# Substitutions in a minibinder against a DUF2153 protein

The starting design is a 91-residue minibinder that lies across helices of its target, a DUF2153 domain-containing protein from Thermoproteaceae. All structures and binding effects here are computed rather than measured, and may be mistaken.

Target sequence: MSHEVPTSDVVLEYLESMMERLDQWVKEQERQVKELESHGEAMKAADRLALLYSAQAMLNYIARVLKDFESWLSNPVVTSVMPEDMLRRLEAMLREVAIKFIQVDIAHTSEYRDLLSKFAKEGKVPSILMLYVQQRPQPPTRRRGGEEGGTPRFF

Starting design: MSIKELLRELAEALERNDRERILEILRELRRKLKNVSVKELPSGSIVASIILDEDETDIDDDEFKEIREAIVKGLESSDVIIYIKKLRRFR

Here is the predicted structure of the unmutated complex.
């Protein structure tokens, strides 16, 4: 048997590695939310907003990665050479990550919205934080070449 | 149909695993919204992403939470891959 299609094995290994990284990022989001819950709502408002801002940026990053996977798996050349069981496994993995993304986003967005709105109405720290959020293009979701903070581009 | 009504119907179609209705709704959403992707994979599976800009709809946050919860439940009953998010703007 020729090994000229190492692409299938390499693709699967890469996707499993990316799925593991996505799972770790989602778990980190969940840990950050639990940290907020354990310290109560009134602890250091600026710290709480900063954590929720980071969580929102991470969710945007995860959504972009899912879109990149969707785009790649929509390529007929890629999907036509994959074994059918491998394609089904990849689709199942993407489906599970997509479900988890929505569930984590529901948990974060509700609290982020409520807290930000409350601070804006009360004239506290949030005016500066709101401008900061609008101005920055979600730095945790930017591709980074240094520390592993971003998603590698596909070939 | 409004964006809100389409999203609610999408959740119902997902729960029934009604593929034709799901595609019909996703394509209508793609027509009405700027950031919707709908793909049918060669395997026959459906993959979609729905990114709502806050100024594209009048869905309030409680309604959106309700819709997303219904979509997650429907996704557990189907073999469709969908993710959905609303982007907030603060100006």
């Amino acid at each position: 048997m020729s090994h000229e299609v190492p692409t299938s094995d390499v693709v699967l290994e890469y996707l499993e590695s990316m799925m593991e990284r996505l799972d770790q990022w989602v778990k980190e989001q969940e840990r950050q939310v639990k940290e907020l819950e354990s310290h109560g709502e009134a602890m250091k408002a600026a710290d709480r907003l900063a954590l929720l801002y980071s969580a929102q940026a991470m969710l945007n990053y995860i959504a972009r990665v899912l879109k990149d996977f969707e785009s790649w798996l929509s390529n007929p050349v890629v999907t036509s050479v994959m074994p059918e069981d491998m394609l089904r496994r990849l689709e199942a993995m993407l489906r599970e990550v997509a479900i988890k993304f929505i569930q984590v986003d529901i948990a974060h967005t509700s609290e982020y919205r409520d807290l930000l709105s409350k601070f804006a109405k009360e004239g506290k720290v949030p005016s500066i934080l709101m401008l900061y959020v609008q101005q920055r293009p979600q730095p945790p979701t930017r591709r980074r070449g240094g520390e592993e903070g971003g998603t590698p581009r596909f070939f | 149909m409004s964006i809100k009504e389409l999203l609610r119907e999408l959740a119902e179609a997902l729960e029934r695993n009604d593929r034709e209705r799901i595609l019909e709704i996703l394509r209508e959403l793609r027509r009405k919204l700027k950031n919707v992707s709908v793909k049918e994979l060669p395997s026959g599976s459906i993959v979609a992403s729905i990114i709502l800009d806050e100024d594209e709809t009048d869905i309030d946050d409680d309604e959106f939470k309700e819709i997303r919860e219904a979509i997650v439940k429907g996704l557990e009953s189907s073999d469709v891959i969908i993710y959905i998010k609303k982007l907030r703007r603060f100006r």

The binder's first two strands and their connecting loop face target residues Glu70, Leu73, Thr79, Leu87 and Glu91. Its third helix runs along the target from Arg95 to Arg113, and its third strand rests on a largely nonpolar surface that includes target Leu66, Leu94, Phe101 and Ile102. Each step alters the template, the best design up to that point.

## Step 1: S43Y

In the S43Y variant, predicted binding is far weaker than in the template. Binder Ser43 sits in a loop, touching target Leu87 and hydrogen-bonding to Glu91. With tyrosine, no reliable binding arrangement emerges, which suggests that the ring is too large for this site. The template is kept.

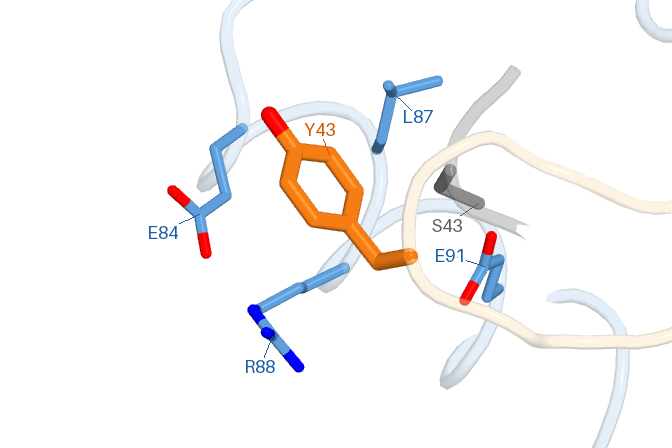
S43Y near target Glu84, Leu87, Arg88 and Glu91, with the old side chain gray, the new one orange and target residues blue. These views use one predicted model apiece and draw its polar contacts as dashes; the text follows the consensus of the predictions, so the two can differ.

## Step 2: V47E and I84T

Against the template, V47E with I84T likely ties on binding. The binder adopts a different pose: position 47, in strand 2, leaves target Glu70 to touch Ile106 and hydrogen-bond to Ser110. Position 84, in strand 3, loses target Ile102 and finds no stable partner. The tie therefore says little about either substitution at the original site, and neither is adopted.

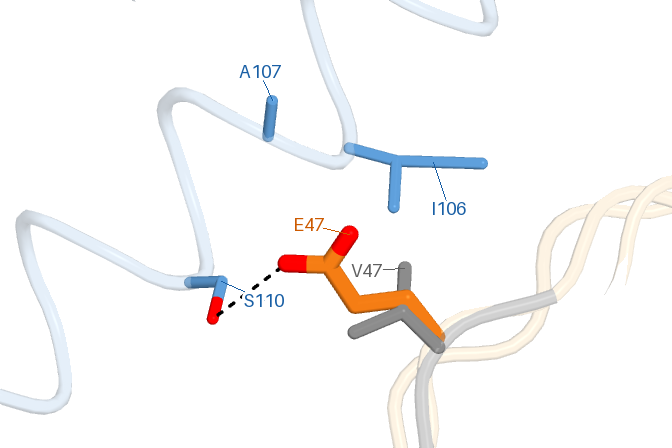
V47E with target Ile106, Ala107 and Ser110, the old binder overlaid on the new pose.

## Step 3: L75W and Y83L

The binding outlook for L75W with Y83L is strongly negative. Binder Leu75, in helix 3, touches target Ile99 and bonds to Arg95 through its backbone. Binder Tyr83, in strand 3, covers target Ala63, Leu66, Lys67 and Phe101. The discarded variant has no dependable pose; crowding by tryptophan, loss of the ring at 83, or both could be responsible.

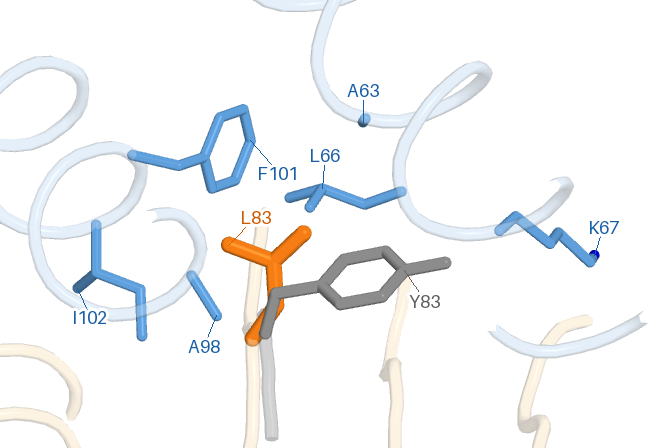
Y83L overlaid on the earlier pose, with target Ala63, Leu66, Lys67, Ala98, Phe101 and Ile102.

## Step 4: E69Y and K85V

For E69Y with K85V, the predicted effect on binding is unfavorable. Binder Glu69, in helix 3, only grazes target Ile106, while binder Lys85, in strand 3, lies against target Phe101. Valine may be too short to maintain that contact, but the variant's placement is uncertain and the new tyrosine could also be at fault. Both are dropped.

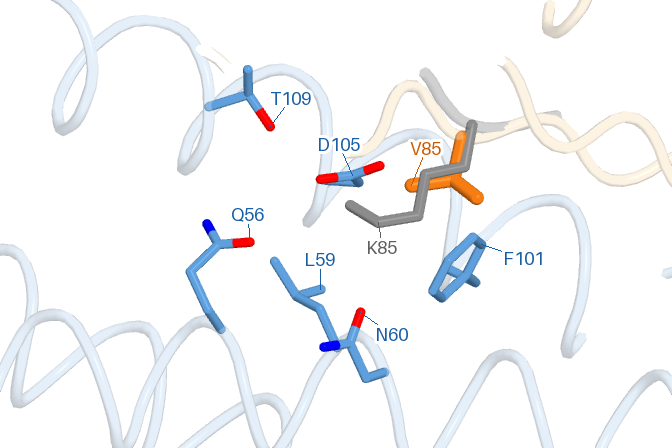
K85V with target Gln56, Leu59, Asn60, Phe101, Asp105 and Thr109.

## Step 5: K85Y

In the K85Y variant, modelled binding is about as strong as in the template. Tyrosine rests on target Phe101 as lysine does. A ring can apparently stand in for lysine's hydrocarbon stem, so positive charge seems dispensable here. The template retains Lys85.

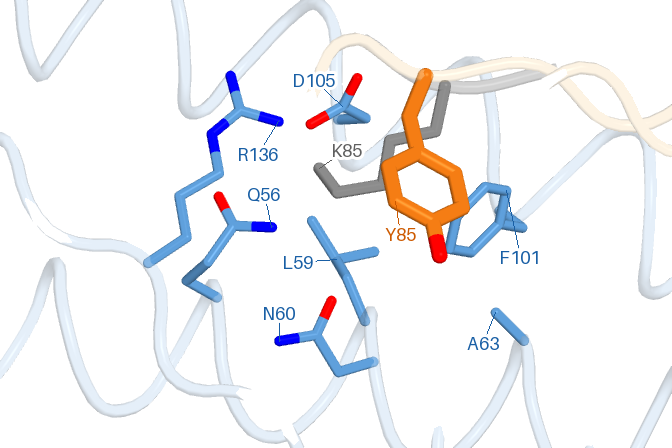
K85Y among target Gln56, Leu59, Asn60, Ala63, Phe101, Asp105 and Arg136.

## Step 6: E76D

Against the template, E76D likely loses on binding and is rejected. Binder Glu76, in helix 3, hydrogen-bonds to target Arg95 through its backbone, and the variant cannot be placed with confidence. Aspartate could form the same bond, so the contacts do not explain the loss, though its poor helix propensity may contribute.

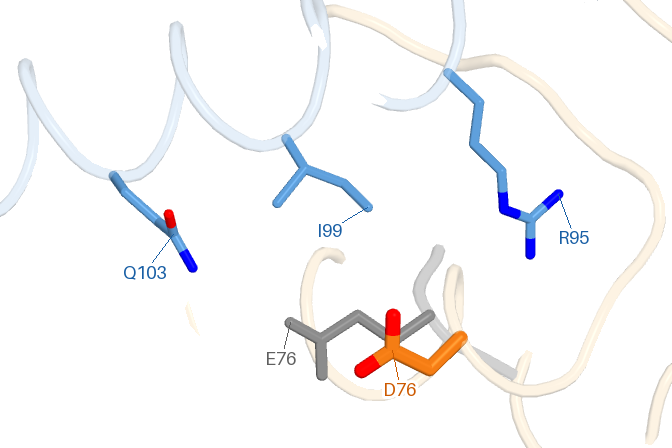
E76D with target Arg95, Ile99 and Gln103.

## Step 7: Y83D and R88V

The binding outlook for Y83D with R88V is negative. Valine removes a possible repulsion between binder Arg88, in a loop, and target Arg113. Aspartate, however, replaces the ring lying on target Leu66 and Phe101 with a small charged group. That mismatch plausibly explains the lack of a settled pose, although the two effects cannot be separated. Neither substitution is kept.

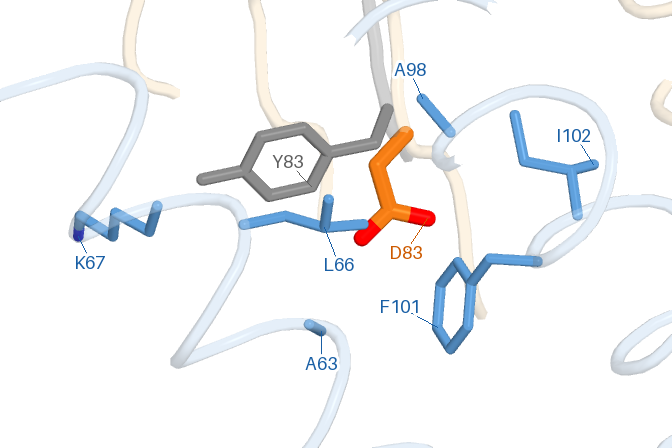
Y83D with target Ala63, Leu66, Lys67, Ala98, Phe101 and Ile102.

## Step 8: E69R and K85R

For E69R with K85R, the computed effect on binding is neutral. Binder Arg69 lies against target Ile106, which glutamate only brushes. Binder Arg85 preserves the contact with target Phe101 and adds hydrogen bonds to Gln56 and Asn60. Such bonds may do little more than replace bonds to water, and the template stands.

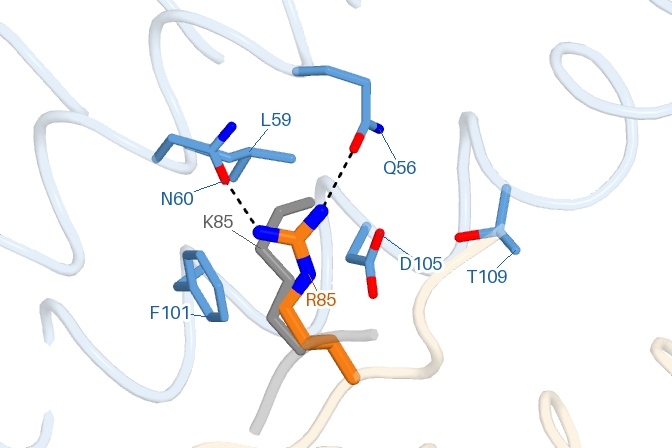
K85R with target Gln56, Leu59, Asn60, Phe101, Asp105 and Thr109.

## Step 9: D61W and I81T

In the variant with D61W and I81T, predicted binding is weaker than in the template. Tryptophan cannot form the salt bridge from binder Asp61, in helix 3, to target Arg113. Threonine offers less nonpolar surface than binder Ile81, which rests in strand 3 against target Glu91, Leu94 and Arg95. Either loss could leave the pose unresolved, and the pair is set aside.

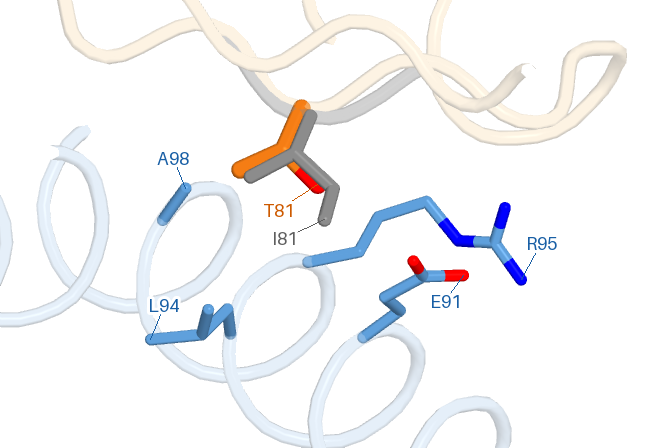
I81T with target Glu91, Leu94, Arg95 and Ala98.

## Step 10: S43T and V80A

Against the template, S43T with V80A likely wins on binding. Binder Thr43 keeps serine's contact with target Leu87 and its hydrogen bond to Glu91, and now also packs against Glu91. One added methyl group may fill space that cannot take a tyrosine ring. Binder position 80, in strand 3, only skims target Arg95 before and after, but its contribution cannot be excluded. Both substitutions enter the template.

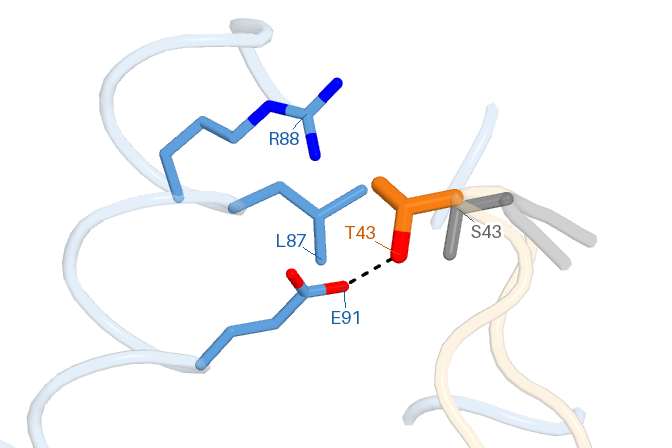
S43T with target Leu87, Arg88 and Glu91.

## Step 11: I51V and E76I

The binding outlook for I51V with E76I is likely neutral. Binder position 51, in strand 2, loses a marginal contact with target Lys67, and position 76 stays at the fringe of target Ile99. Binder Lys85 exchanges the salt bridge it now has with target Asp105 for a hydrogen bond to Asn60. The tie suggests that position 76 needs no negative charge. Neither substitution is carried forward.

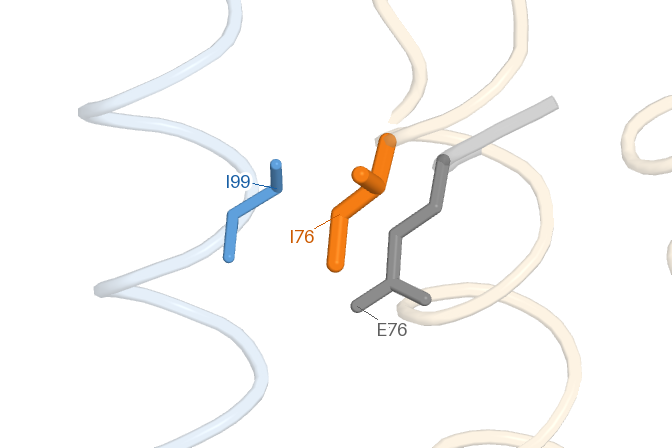
E76I beside target Ile99.

## Step 12: P42H and I81Q

For P42H with I81Q, the predicted effect on binding is strongly unfavorable. Binder Pro42 touches target Thr79 and probably stiffens its loop, which histidine would not do. Glutamine puts a polar amide where binder Ile81 meets target Leu94. No credible pose remains to distinguish these explanations, and both are discarded.

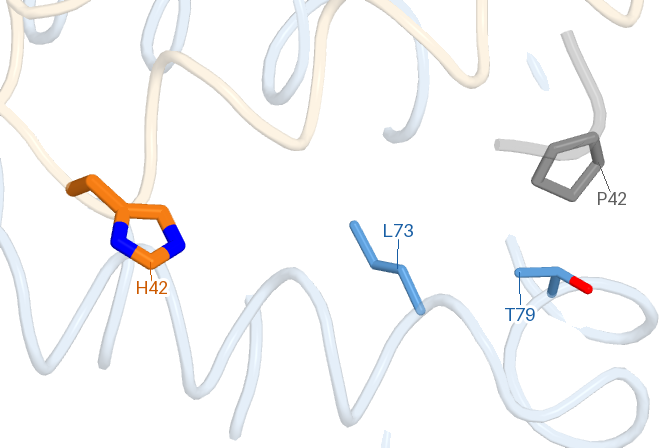
P42H overlaid on the earlier pose, with target Leu73 and Thr79.

## Step 13: L75M

In the L75M variant, expected binding roughly matches that of the template. Methionine, nonpolar and similar in size to leucine, keeps the contact with target Ile99. The pose shifts: binder Val72 trades target Gln103 for Ile99, and binder Tyr83 gains target Ala98. These changes appear to balance, and Leu75 stays.

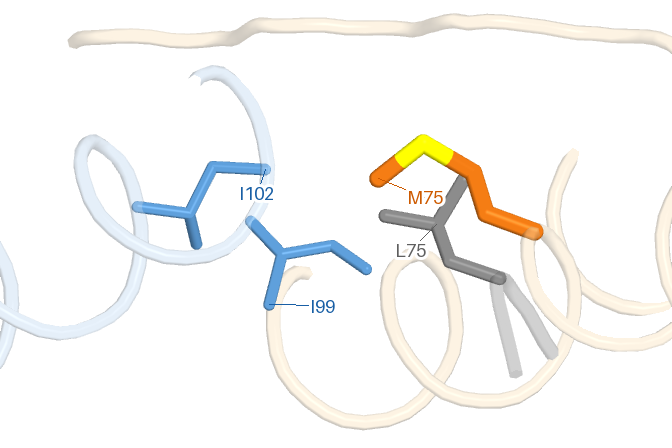
L75M with target Ile99 and Ile102.

## Step 14: P42F and I84V

Against the template, P42F with I84V likely loses heavily on binding. Phenylalanine replaces the compact proline at target Thr79, valine shortens the side chain touching target Ile102, and the rejected variant finds no clear pose. Both variants lacking Pro42 fare badly, which hints that the loop needs it, though each carries a second substitution.

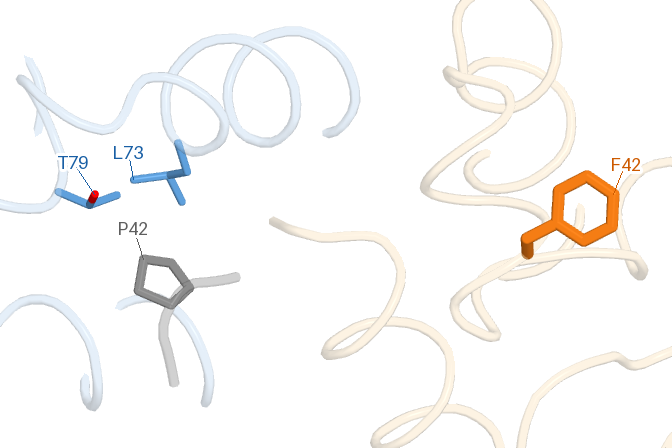
P42F overlaid on the earlier pose, with target Leu73 and Thr79.

## Step 15: L41E

The binding outlook for L41E is strongly negative. Binder Leu41, in strand 1, lies against target Leu73 and Glu91, and no trustworthy pose survives its replacement. Glutamate probably both spoils the nonpolar contact with target Leu73 and repels Glu91. The template keeps leucine.

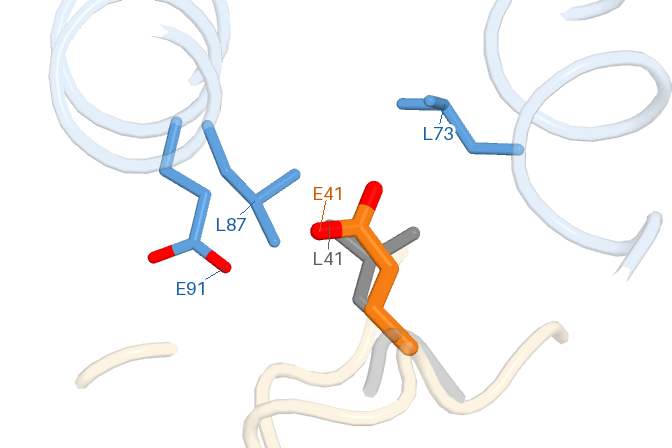
L41E overlaid on the earlier pose, with target Leu73, Leu87 and Glu91.

## Step 16: S37F and Y83F

For S37F with Y83F, the computed effect on binding is strongly favorable. In strand 1, binder Phe37 replaces serine's hydrogen bond to target Glu70 with packing against Glu70 and Leu73. Binder Ser49 now bonds to target Glu70, while binder Val47 loses touch with it.

Position 83 keeps target Leu66 but moves from Ala63 and Phe101 toward Leu94, Val97 and Ala98, perhaps because a ring without a hydroxyl is easier to bury. Binder Leu75 also regains its backbone bond to target Arg95. Neither phenylalanine can be credited alone, and both join the template.

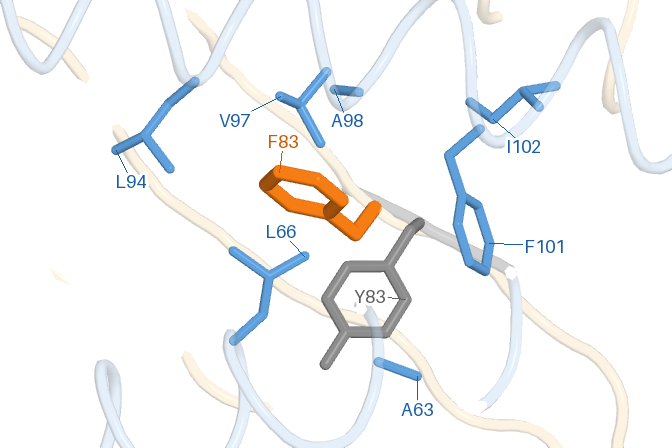
Y83F with target Ala63, Leu66, Leu94, Val97, Ala98, Phe101 and Ile102.

## Step 17: R68A

In the R68A variant, predicted binding is stronger than in the template. Binder Arg68, in helix 3, touches target Ile102 and Ile106 and forms a salt bridge with Asp105; alanine keeps only Ile106. However, binder Phe64 and Glu69 now also pack against target Ile106, and binder Asp61 gains a hydrogen bond to target Ser110. The small side chain appears to let the helix sit closer, outweighing the lost bridge. Ala68 is adopted.

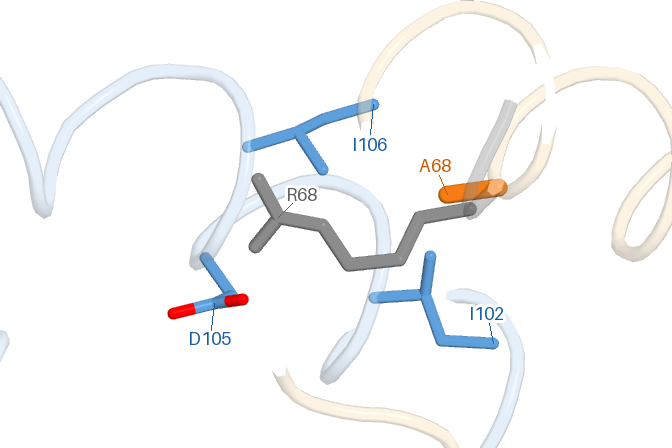
R68A with target Ile102, Asp105 and Ile106.

## Step 18: D61E and L75P

Against the template, D61E with L75P likely loses on binding. Binder Glu61 touches target Ser110 but lacks aspartate's hydrogen bond to it and the salt bridge to Arg113. Proline, which tends to distort helices, loses the contact with target Ile99 and the backbone bond to Arg95.

Binder Phe64 and Ala68 gain target Ile102, but Ala68 leaves target Ile106, Phe83 leaves target Val97, and Lys85 loses its bridge to target Asp105. Either substitution could drive this rearrangement, and neither is retained.

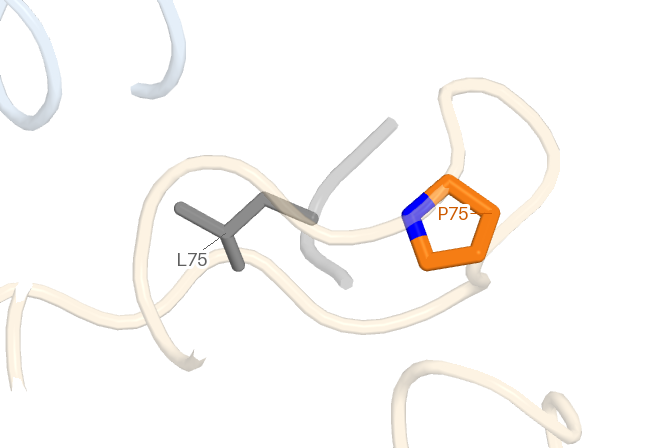
L75P, with the old binder overlaid on the new pose and no target residue near enough to draw.

## The final design

The best design is the template from step 17, carrying S37F, S43T, R68A, V80A and Y83F. It is predicted to bind far better than the starting design, with a confidently modelled interface.

Final sequence: MSIKELLRELAEALERNDRERILEILRELRRKLKNVFVKELPTGSIVASIILDEDETDIDDDEFKEIAEAIVKGLESSDAIIFIKKLRRFR

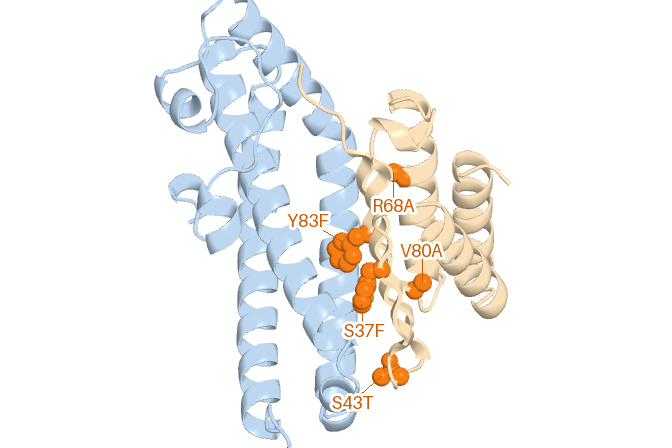
The final complex, with the target pale blue, the binder pale orange and the substituted side chains as orange spheres.

## What the target wants from a binder

The predictions favor nonpolar packing along the binder's strands. Phe37 and Leu41 cover target Leu73, Ile81 meets target Leu94, and Phe83 sits among target Leu66, Leu94, Val97, Ala98 and Phe101. In the loop, they favor Pro42 against target Thr79 and a small hydroxyl-bearing residue at 43, threonine in the best design, bonded to target Glu91.

Along helix 3, the predictions favor alanine at 68 against target Ile106, leucine or methionine at 75 against target Ile99, and aspartate at 61 reaching target Ser110 and Arg113. Binder position 85 accepts lysine, arginine or tyrosine against target Phe101.

The clearest things to avoid, each predicted to weaken binding on its own, are glutamate at binder position 41, tyrosine at 43 and aspartate at 76. Paired substitutions also caution against replacing Pro42, making 81 polar, removing the ring at 83, or placing tryptophan or proline at 75.